# A nanobody against the strand surface of a bacterial fructose-bisphosphatase

The nanobody covered a surface of bacterial fructose-bisphosphatase built from strands rich in aromatic and aliphatic side chains, bordered by loops that included a basic stretch.

Target sequence: MDGSSNIDANVSIGTLFGIYRRKTISTGECTPSDVLQPAKSLVAAGYIVYGSSTMLVYTTGQGVHGFTLDPSVGEFLLSHEEIEIPKRGSIYSCNEANFPLWSEGVRRYVADFKAKPERQAKSRYIGSLVADFHRTLLYGGIFLYPRDKRYPTGKLRLLYEAGPLSFLAQQAGGRGSDGVKPIVDIVPDKVHQRTSLFIGSEEDILEAEDYIKRFGDSL

Starting nanobody: QVQLVESGGGLVQAGGSLRLSCAASGYTSSIFFNGWYRQAPGKERELVAGIILPSSDTYYADSVKGRFTISRDNAKNTVYLQMNSLKPEDTAVYYCAALVISWGVNLYWGQGTQVTVSS

Here is the predicted structure of the unmutated complex.
């Protein structure tokens, strides 16, 4: 069991996957052996999140649905039909310790999110990609993992992390972005290509993109 | 762990039909997706047809839509590909795939079965 730095944390860890027209991709613990494709070409994407209950959440391009494991039967049963991300939310989610490492656009966006009383801002950060996404999917707001001075091209993997999540978000009425453009439209150049990720409620993501455009993304 | 064994390939004249079978064994209760991929010489492997087990949603490549049908017999843990109106360009090695979701996500492949369509 090797392939992810997150394994060492011994916290609730989800497993994220994507199925492409030419190849099937699995993620979390595995490297895909596929032809490089943009996430808009996915046949299906989903994840398993482990917590007080275990959920399987996926899309086939026909909305996003959640299934909860019933331990008495040992089967996943439909529990959430046609999940939709709220258009705007009050939650921002990021590792704020990295604030000094961010670009001016990103720093200003987060600072203003917190400072505007009408946002009623709430900070939530679990530090598990799937768990933070799962909360964002259900309650809205923004999860962000920007590129920064330590990771100038970003930390998250485009092909098997940001891509499948962005496809899920889009199918739920949200948006996944690299800060400039939709993640789902980006054709990867290589299997392990990194990217920034801004994902969640469509209006919140569009606002983050606007801040980056106006105040810059230079590190 | 899951093992996949394909059968039903062979030589067939254009316009003919074949039915491919893929029998799964092992810990099959966690299969989320079954797919049929094909790879012709010098070409990339491509998804021909797929089925999502929880929803029974199916997918077909444009090149086979209306001619091929994927189906599954849950009691036998077997997925089928009915291939009708076969064309020489359908000639390829056909691979069965299973995406298994349990403690993690794992992808399994069969060894492949050759389909040759003569004109």

All structures and outcomes were computed, and none was tested by experiment. Each mutant was compared with the reference, the best design up to that point.

## 1. S30I+P54I

Our calculations indicated that S30I+P54I favored complex formation. In CDR1, I30 reached target F76, where serine had lacked a steady partner. In CDR2, I54 kept proline's contact with target F67. The pose shifted, and added nonpolar burial plausibly helped. This mutant became the reference.

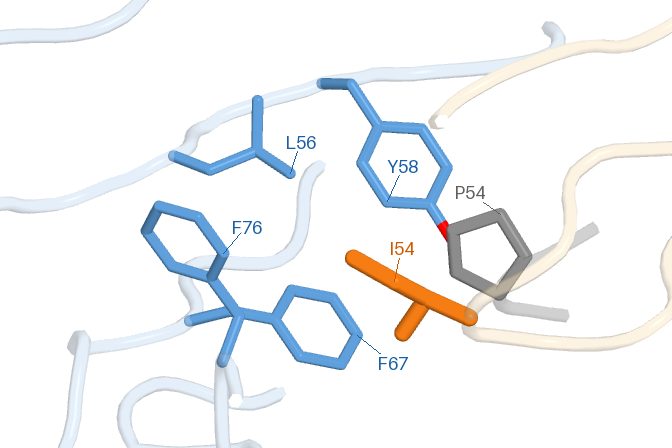
P54I, with the old side chain gray, the new one orange, and target L56, Y58, F67 and F76 blue. Dashes in these pictures mark polar contacts in a single prediction; only those that persist from model to model count as bonds in the text.

## 2. V105Y+N106E

With V105Y+N106E, predicted binding diminished sharply. In CDR3, Y105 still met target T15 and F17 but lost valine's contact with I48 and backbone hydrogen bond to G14. E106 gave up a faint contact with target S12. The pose moved, perhaps to accommodate tyrosine, and binder E44 lost its salt bridge to target R22.

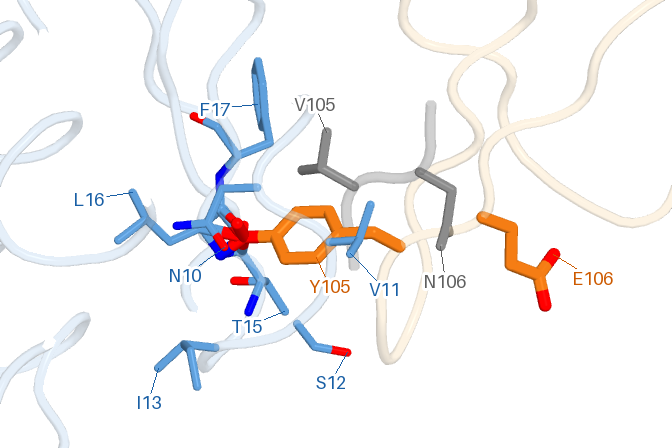
V105Y+N106E beside target S12, T15 and F17.

## 3. I30L+I101L

There was reason to expect that I30L+I101L made binding weaker. Both positions lost target F76, although L101 in CDR3 retained target I48 and L56. Leucine and isoleucine differ in branching, so shape probably mattered more than hydrophobicity.

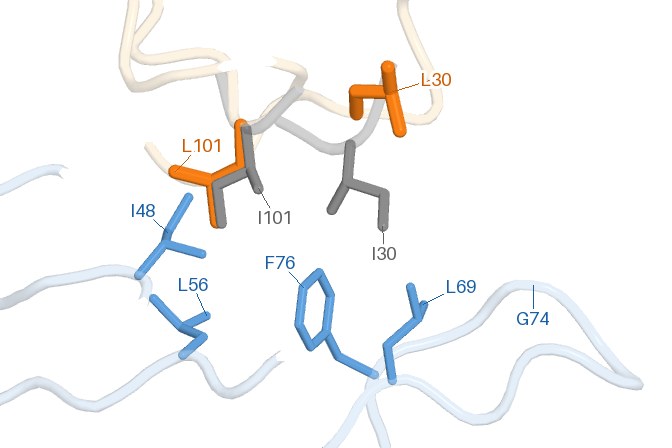
I30L+I101L near target I48, L56 and F76.

## 4. G104P+V105A

The calculations indicated that G104P+V105A strongly disfavored complex formation. P104 met target N6 but lacked glycine's backbone hydrogen bond to target Y50. In a shifted pose, A105 only grazed target S5 and T15, whereas valine had engaged G14, T15, F17 and I48. Either loss could have contributed.

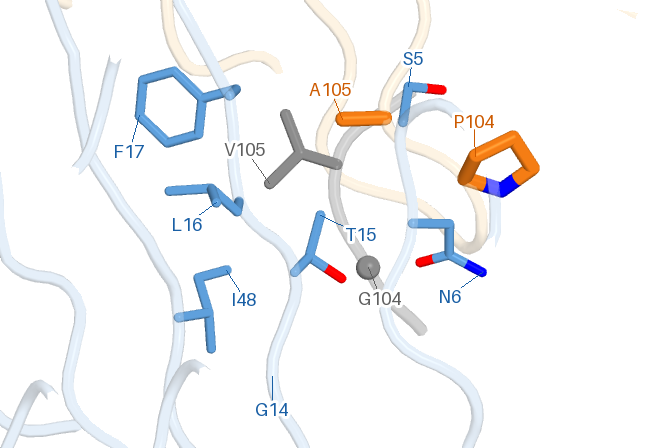
G104P+V105A with target N6, G14, T15, F17 and I48.

## 5. F32M+F33L

For F32M+F33L, modelled binding fell greatly. In CDR1, F32 had rested against target F17, L56 and Y58, and F33 against target I19. No reliable arrangement of the complex emerged, suggesting that at least one of these broad rings helped seat the binder.

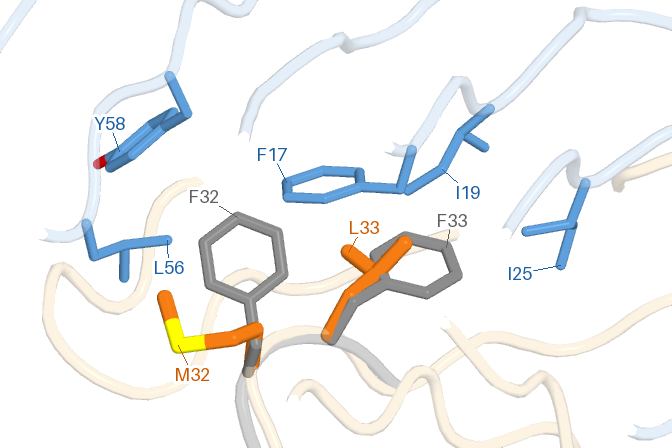
F32M+F33L laid onto the reference pose, with target F17, I19, L56 and Y58.

## 6. W103R+G104P

W103R+G104P was expected to make binding stronger. R103 lay against target Y50, which tryptophan had only brushed; arginine's long chain and flat cationic tip can suit an aromatic ring. P104 lost the backbone bond to Y50 and skimmed target T15, while binder I54 gained target Y58.

Both changes entered the reference. Proline was evidently tolerable here, casting suspicion on V105A in mutant 4.

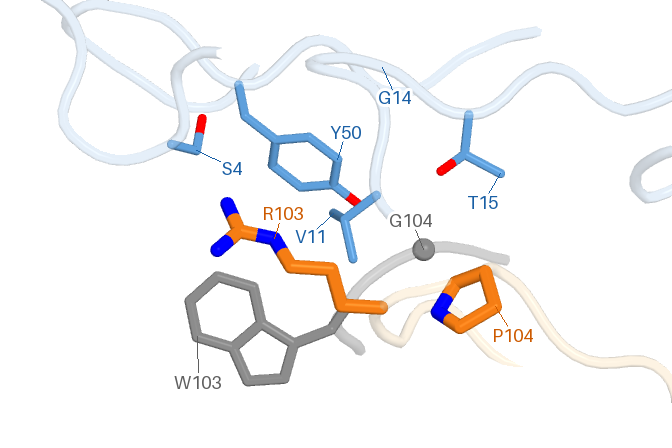
W103R+G104P beside target T15 and Y50.

## 7. Y59D+A97K

Our calculations indicated that Y59D+A97K strongly disfavored association. In CDR2, Y59 had hydrogen-bonded to target R21 and covered V43; aspartate formed a salt bridge with R21 but left V43. K97 in CDR3 lost alanine's faint contact with target I25, and framework Y37 lost target K23 and I25. The new charge pair apparently could not compensate.

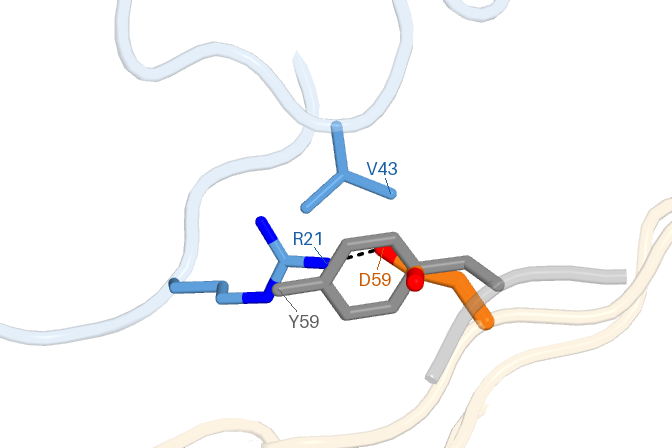
Y59D with target R21 and V43.

## 8. S56G+V105A

With S56G+V105A, predicted binding diminished. Binder position 56 had no steady partner before or after. A105 exchanged valine's hold on target T15 and I48 for glancing contacts, and the pose shifted. This again suggested that alanine was too small, although glycine might also have loosened CDR2.

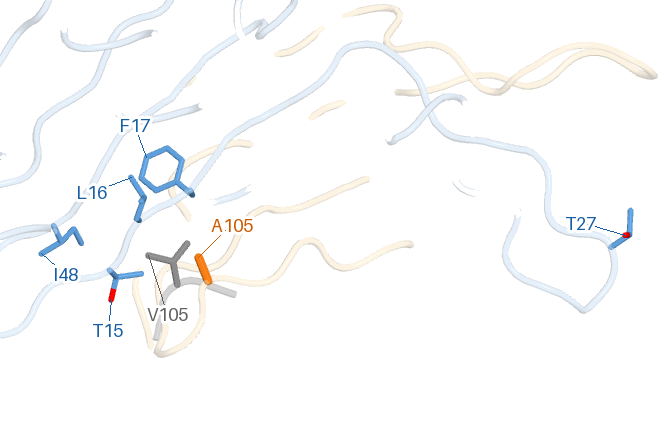
V105A near target T15, L16, F17 and I48.

## 9. S29G+R103S

There was reason to expect weaker binding from S29G+R103S. Binder position 29 remained without a steady contact. S103 scarcely reached target Y50, and binder I101 lost target F76. Serine was probably too short to replace arginine against the tyrosine ring.

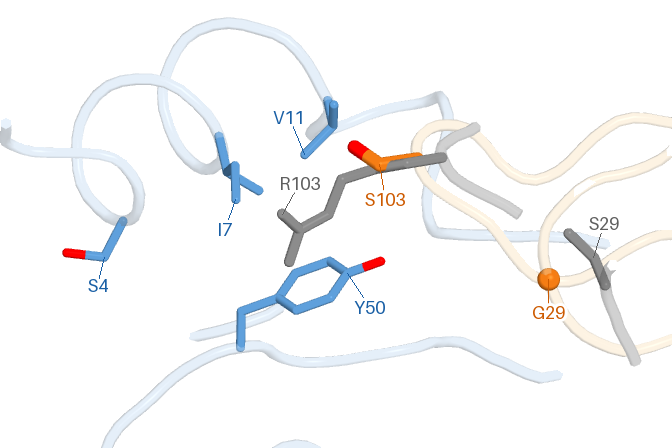
S29G+R103S with target S4, I7, V11 and Y50.

## 10. I30A+P104Y

By our calculations, I30A+P104Y strongly disfavored complex formation. A30 no longer reached target F76, while Y104, like proline, merely grazed target T15. The pose shifted, bringing binder E44 near the like-charged target D34. Lost burial and repulsion may both have hurt.

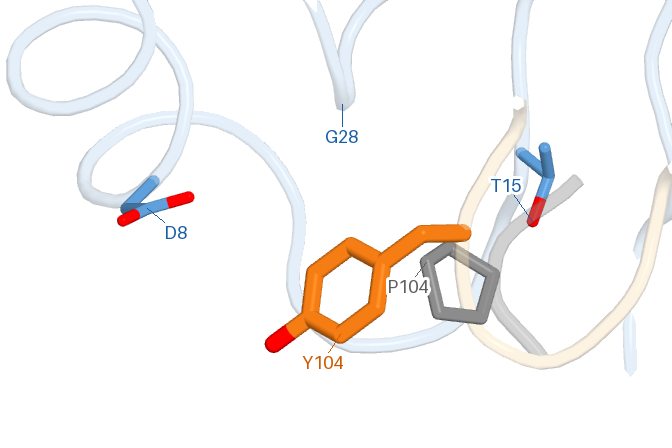
P104Y near target D8, T15 and G28.

## 11. I52W+R103F

For I52W+R103F, computed binding dropped steeply. In CDR2, W52 kept target Y58 and T60 and added I19 and A44, while F103 still met target Y50. However, binder F32 and I54 both lost Y58. Tryptophan may have crowded its neighbors, though removing arginine could also have mattered.

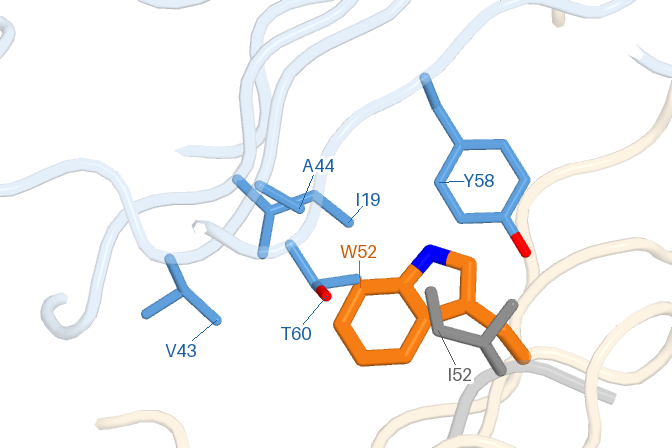
I52W among target I19, A44, Y58 and T60.

## 12. F32L+S102M

F32L+S102M was expected to make binding much weaker. The mutant could not be placed reliably, so its contacts were unknown. F32 had bridged target F17, L56 and Y58, whereas S102 had only brushed target Y50. Together with mutant 5, this pointed toward the lost ring without isolating it.

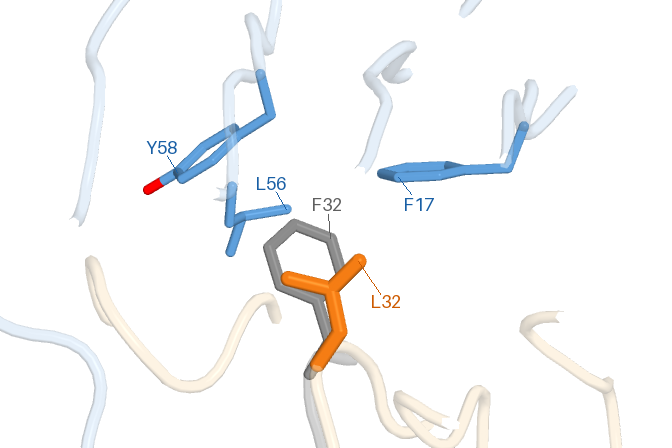
F32L with target F17, L56 and Y58.

## 13. S55D+R103Q

The calculations indicated that S55D+R103Q strongly disfavored association. D55 kept the hydrogen bond to target Y58, and Q103 stayed against target Y50, so local contacts did not explain the result. Possibly the shifted pose did: framework R45 lost its backbone bond to target K23, and binder E44 approached target D34.

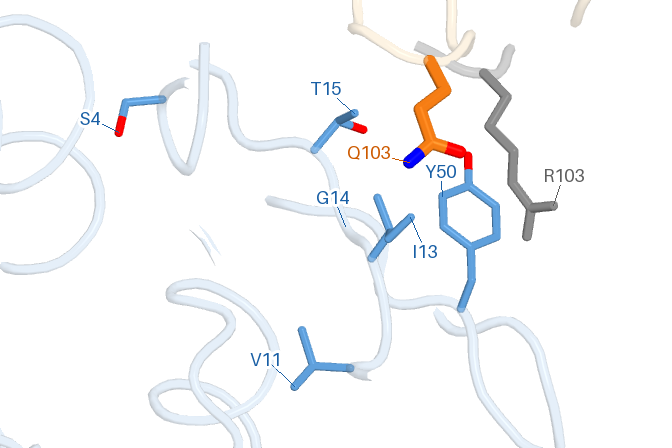
R103Q near target V11, T15 and Y50.

## 14. I52H+V105H

With I52H+V105H, predicted binding diminished greatly. I52 had contacted target Y58 and T60, and V105 target T15 and I48. No dependable pose remained, perhaps because polar imidazole rings were poor substitutes for branched hydrocarbon at one or both sites.

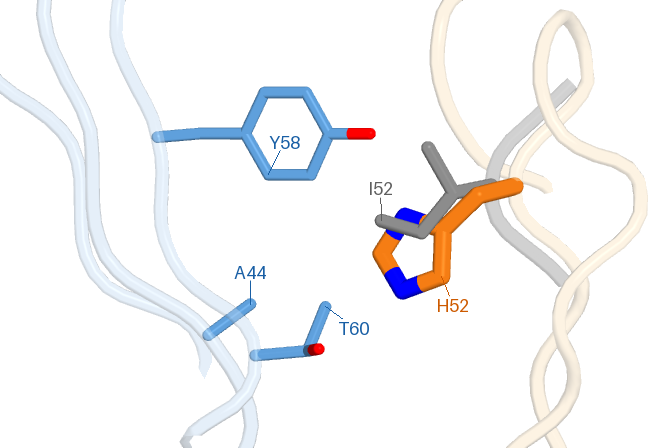
I52H laid onto the reference pose, with target A44, Y58 and T60.

## 15. L99F+L107H

There was reason to expect far weaker binding from L99F+L107H. In CDR3, F99 kept target F17 but lost I19, and H107 lost target I25. As the pose moved, framework Y37 and R45 also lost interactions with the target's basic loop. Extra bulk or polarity may have unseated this edge.

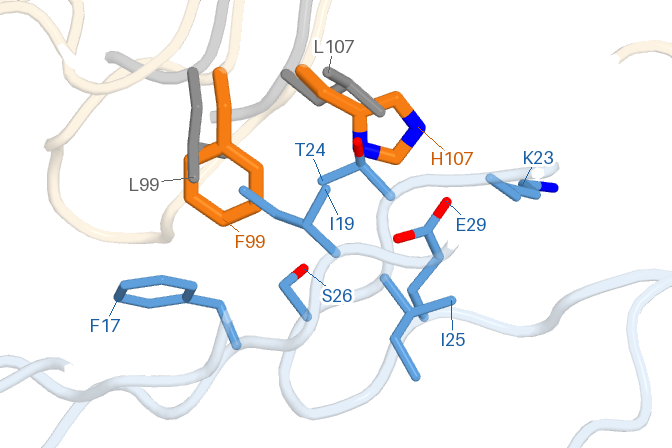
L99F+L107H beside target F17, I19, K23 and I25.

## 16. F33M+V105N

Our calculations indicated that F33M+V105N strongly disfavored complex formation. F33 had covered target I19, and V105 target T15 and I48. The mutant's placement was too uncertain to assign contacts, but removing a ring and making a nonpolar position polar were both plausible causes.

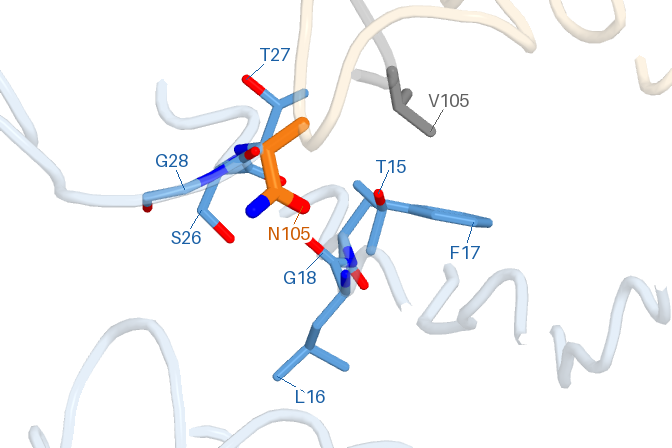
V105N laid onto the reference pose, with target T15, L16 and F17.

## 17. S55G+D57S

For S55G+D57S, predicted binding was enhanced. G55 gave up serine's hydrogen bond to target Y58, and S57, like aspartate, only skimmed target Y58 and T60. Neighboring binder I54, however, gained target L56 and exchanged its packing against Y58 for a backbone hydrogen bond. Smaller residues may have let CDR2 settle more favorably. Both changes entered the reference.

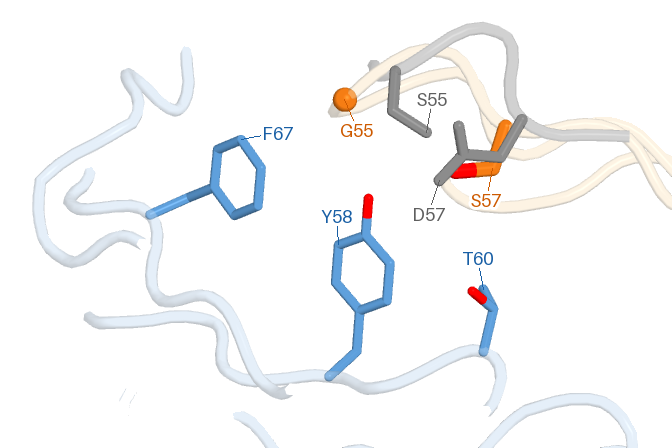
S55G+D57S with target Y58, T60 and F67.

## 18. I52V+P104E

I52V+P104E was expected to make binding weaker. V52 kept target Y58, and E104 met target G14 where proline had lacked a steady partner. Binder R103 stopped lying against target Y50 and formed a backbone hydrogen bond to it instead. With other contacts also gained, the cause remained unclear.

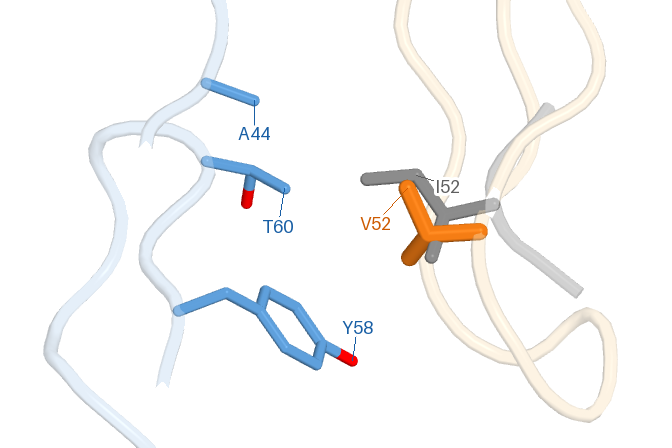
I52V near target A44, Y58 and T60.

## What the target wanted

The best design was mutant 17, carrying S30I+P54I+S55G+D57S+W103R+G104P. Its interface was confidently modelled, and its predicted binding was far better than that of the starting nanobody.

Final nanobody: QVQLVESGGGLVQAGGSLRLSCAASGYTSIIFFNGWYRQAPGKERELVAGIILIGSSTYYADSVKGRFTISRDNAKNTVYLQMNSLKPEDTAVYYCAALVISRPVNLYWGQGTQVTVSS

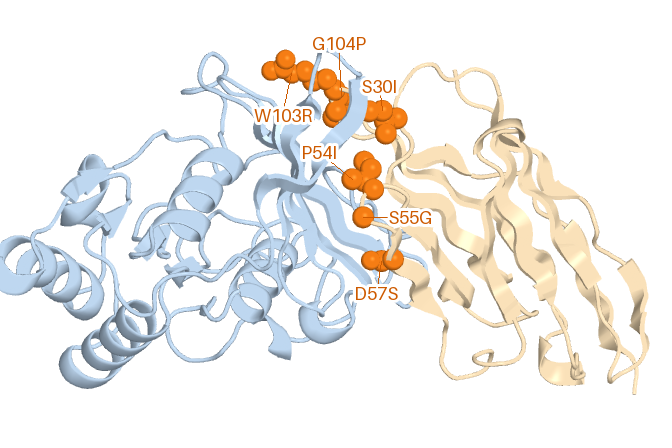
The final complex, with the target pale blue, the binder pale orange and side chains differing from the start as orange spheres.

Because changes came in pairs, preferences at single positions remained inferences. At the center, the predictions favored aromatic F32 and F33 and aliphatic L99 over target F17, I19, L56 and Y58. Around them they favored β-branched nonpolar residues: I30, I54 and I101 at target F76, I52 at target Y58, and V105 at target T15. Arginine at binder position 103 suited target Y50, and small residues suited binder positions 55 and 57.

The framework also carried the modelled interface. Binder E44 formed a salt bridge with target R22, while binder R45 and L47 made backbone bonds to target K23 and R21. Binder Y37, L107 and W109 gathered around target I25, and binder Y59 offered a hydrogen bond to target R21 and a ring to V43.

The predictions argued against removing the central rings, against shrinking, enlarging or adding polarity to the fitted aliphatic side chains, and against poses that loosened the framework from the basic loop or brought binder E44 toward target D34.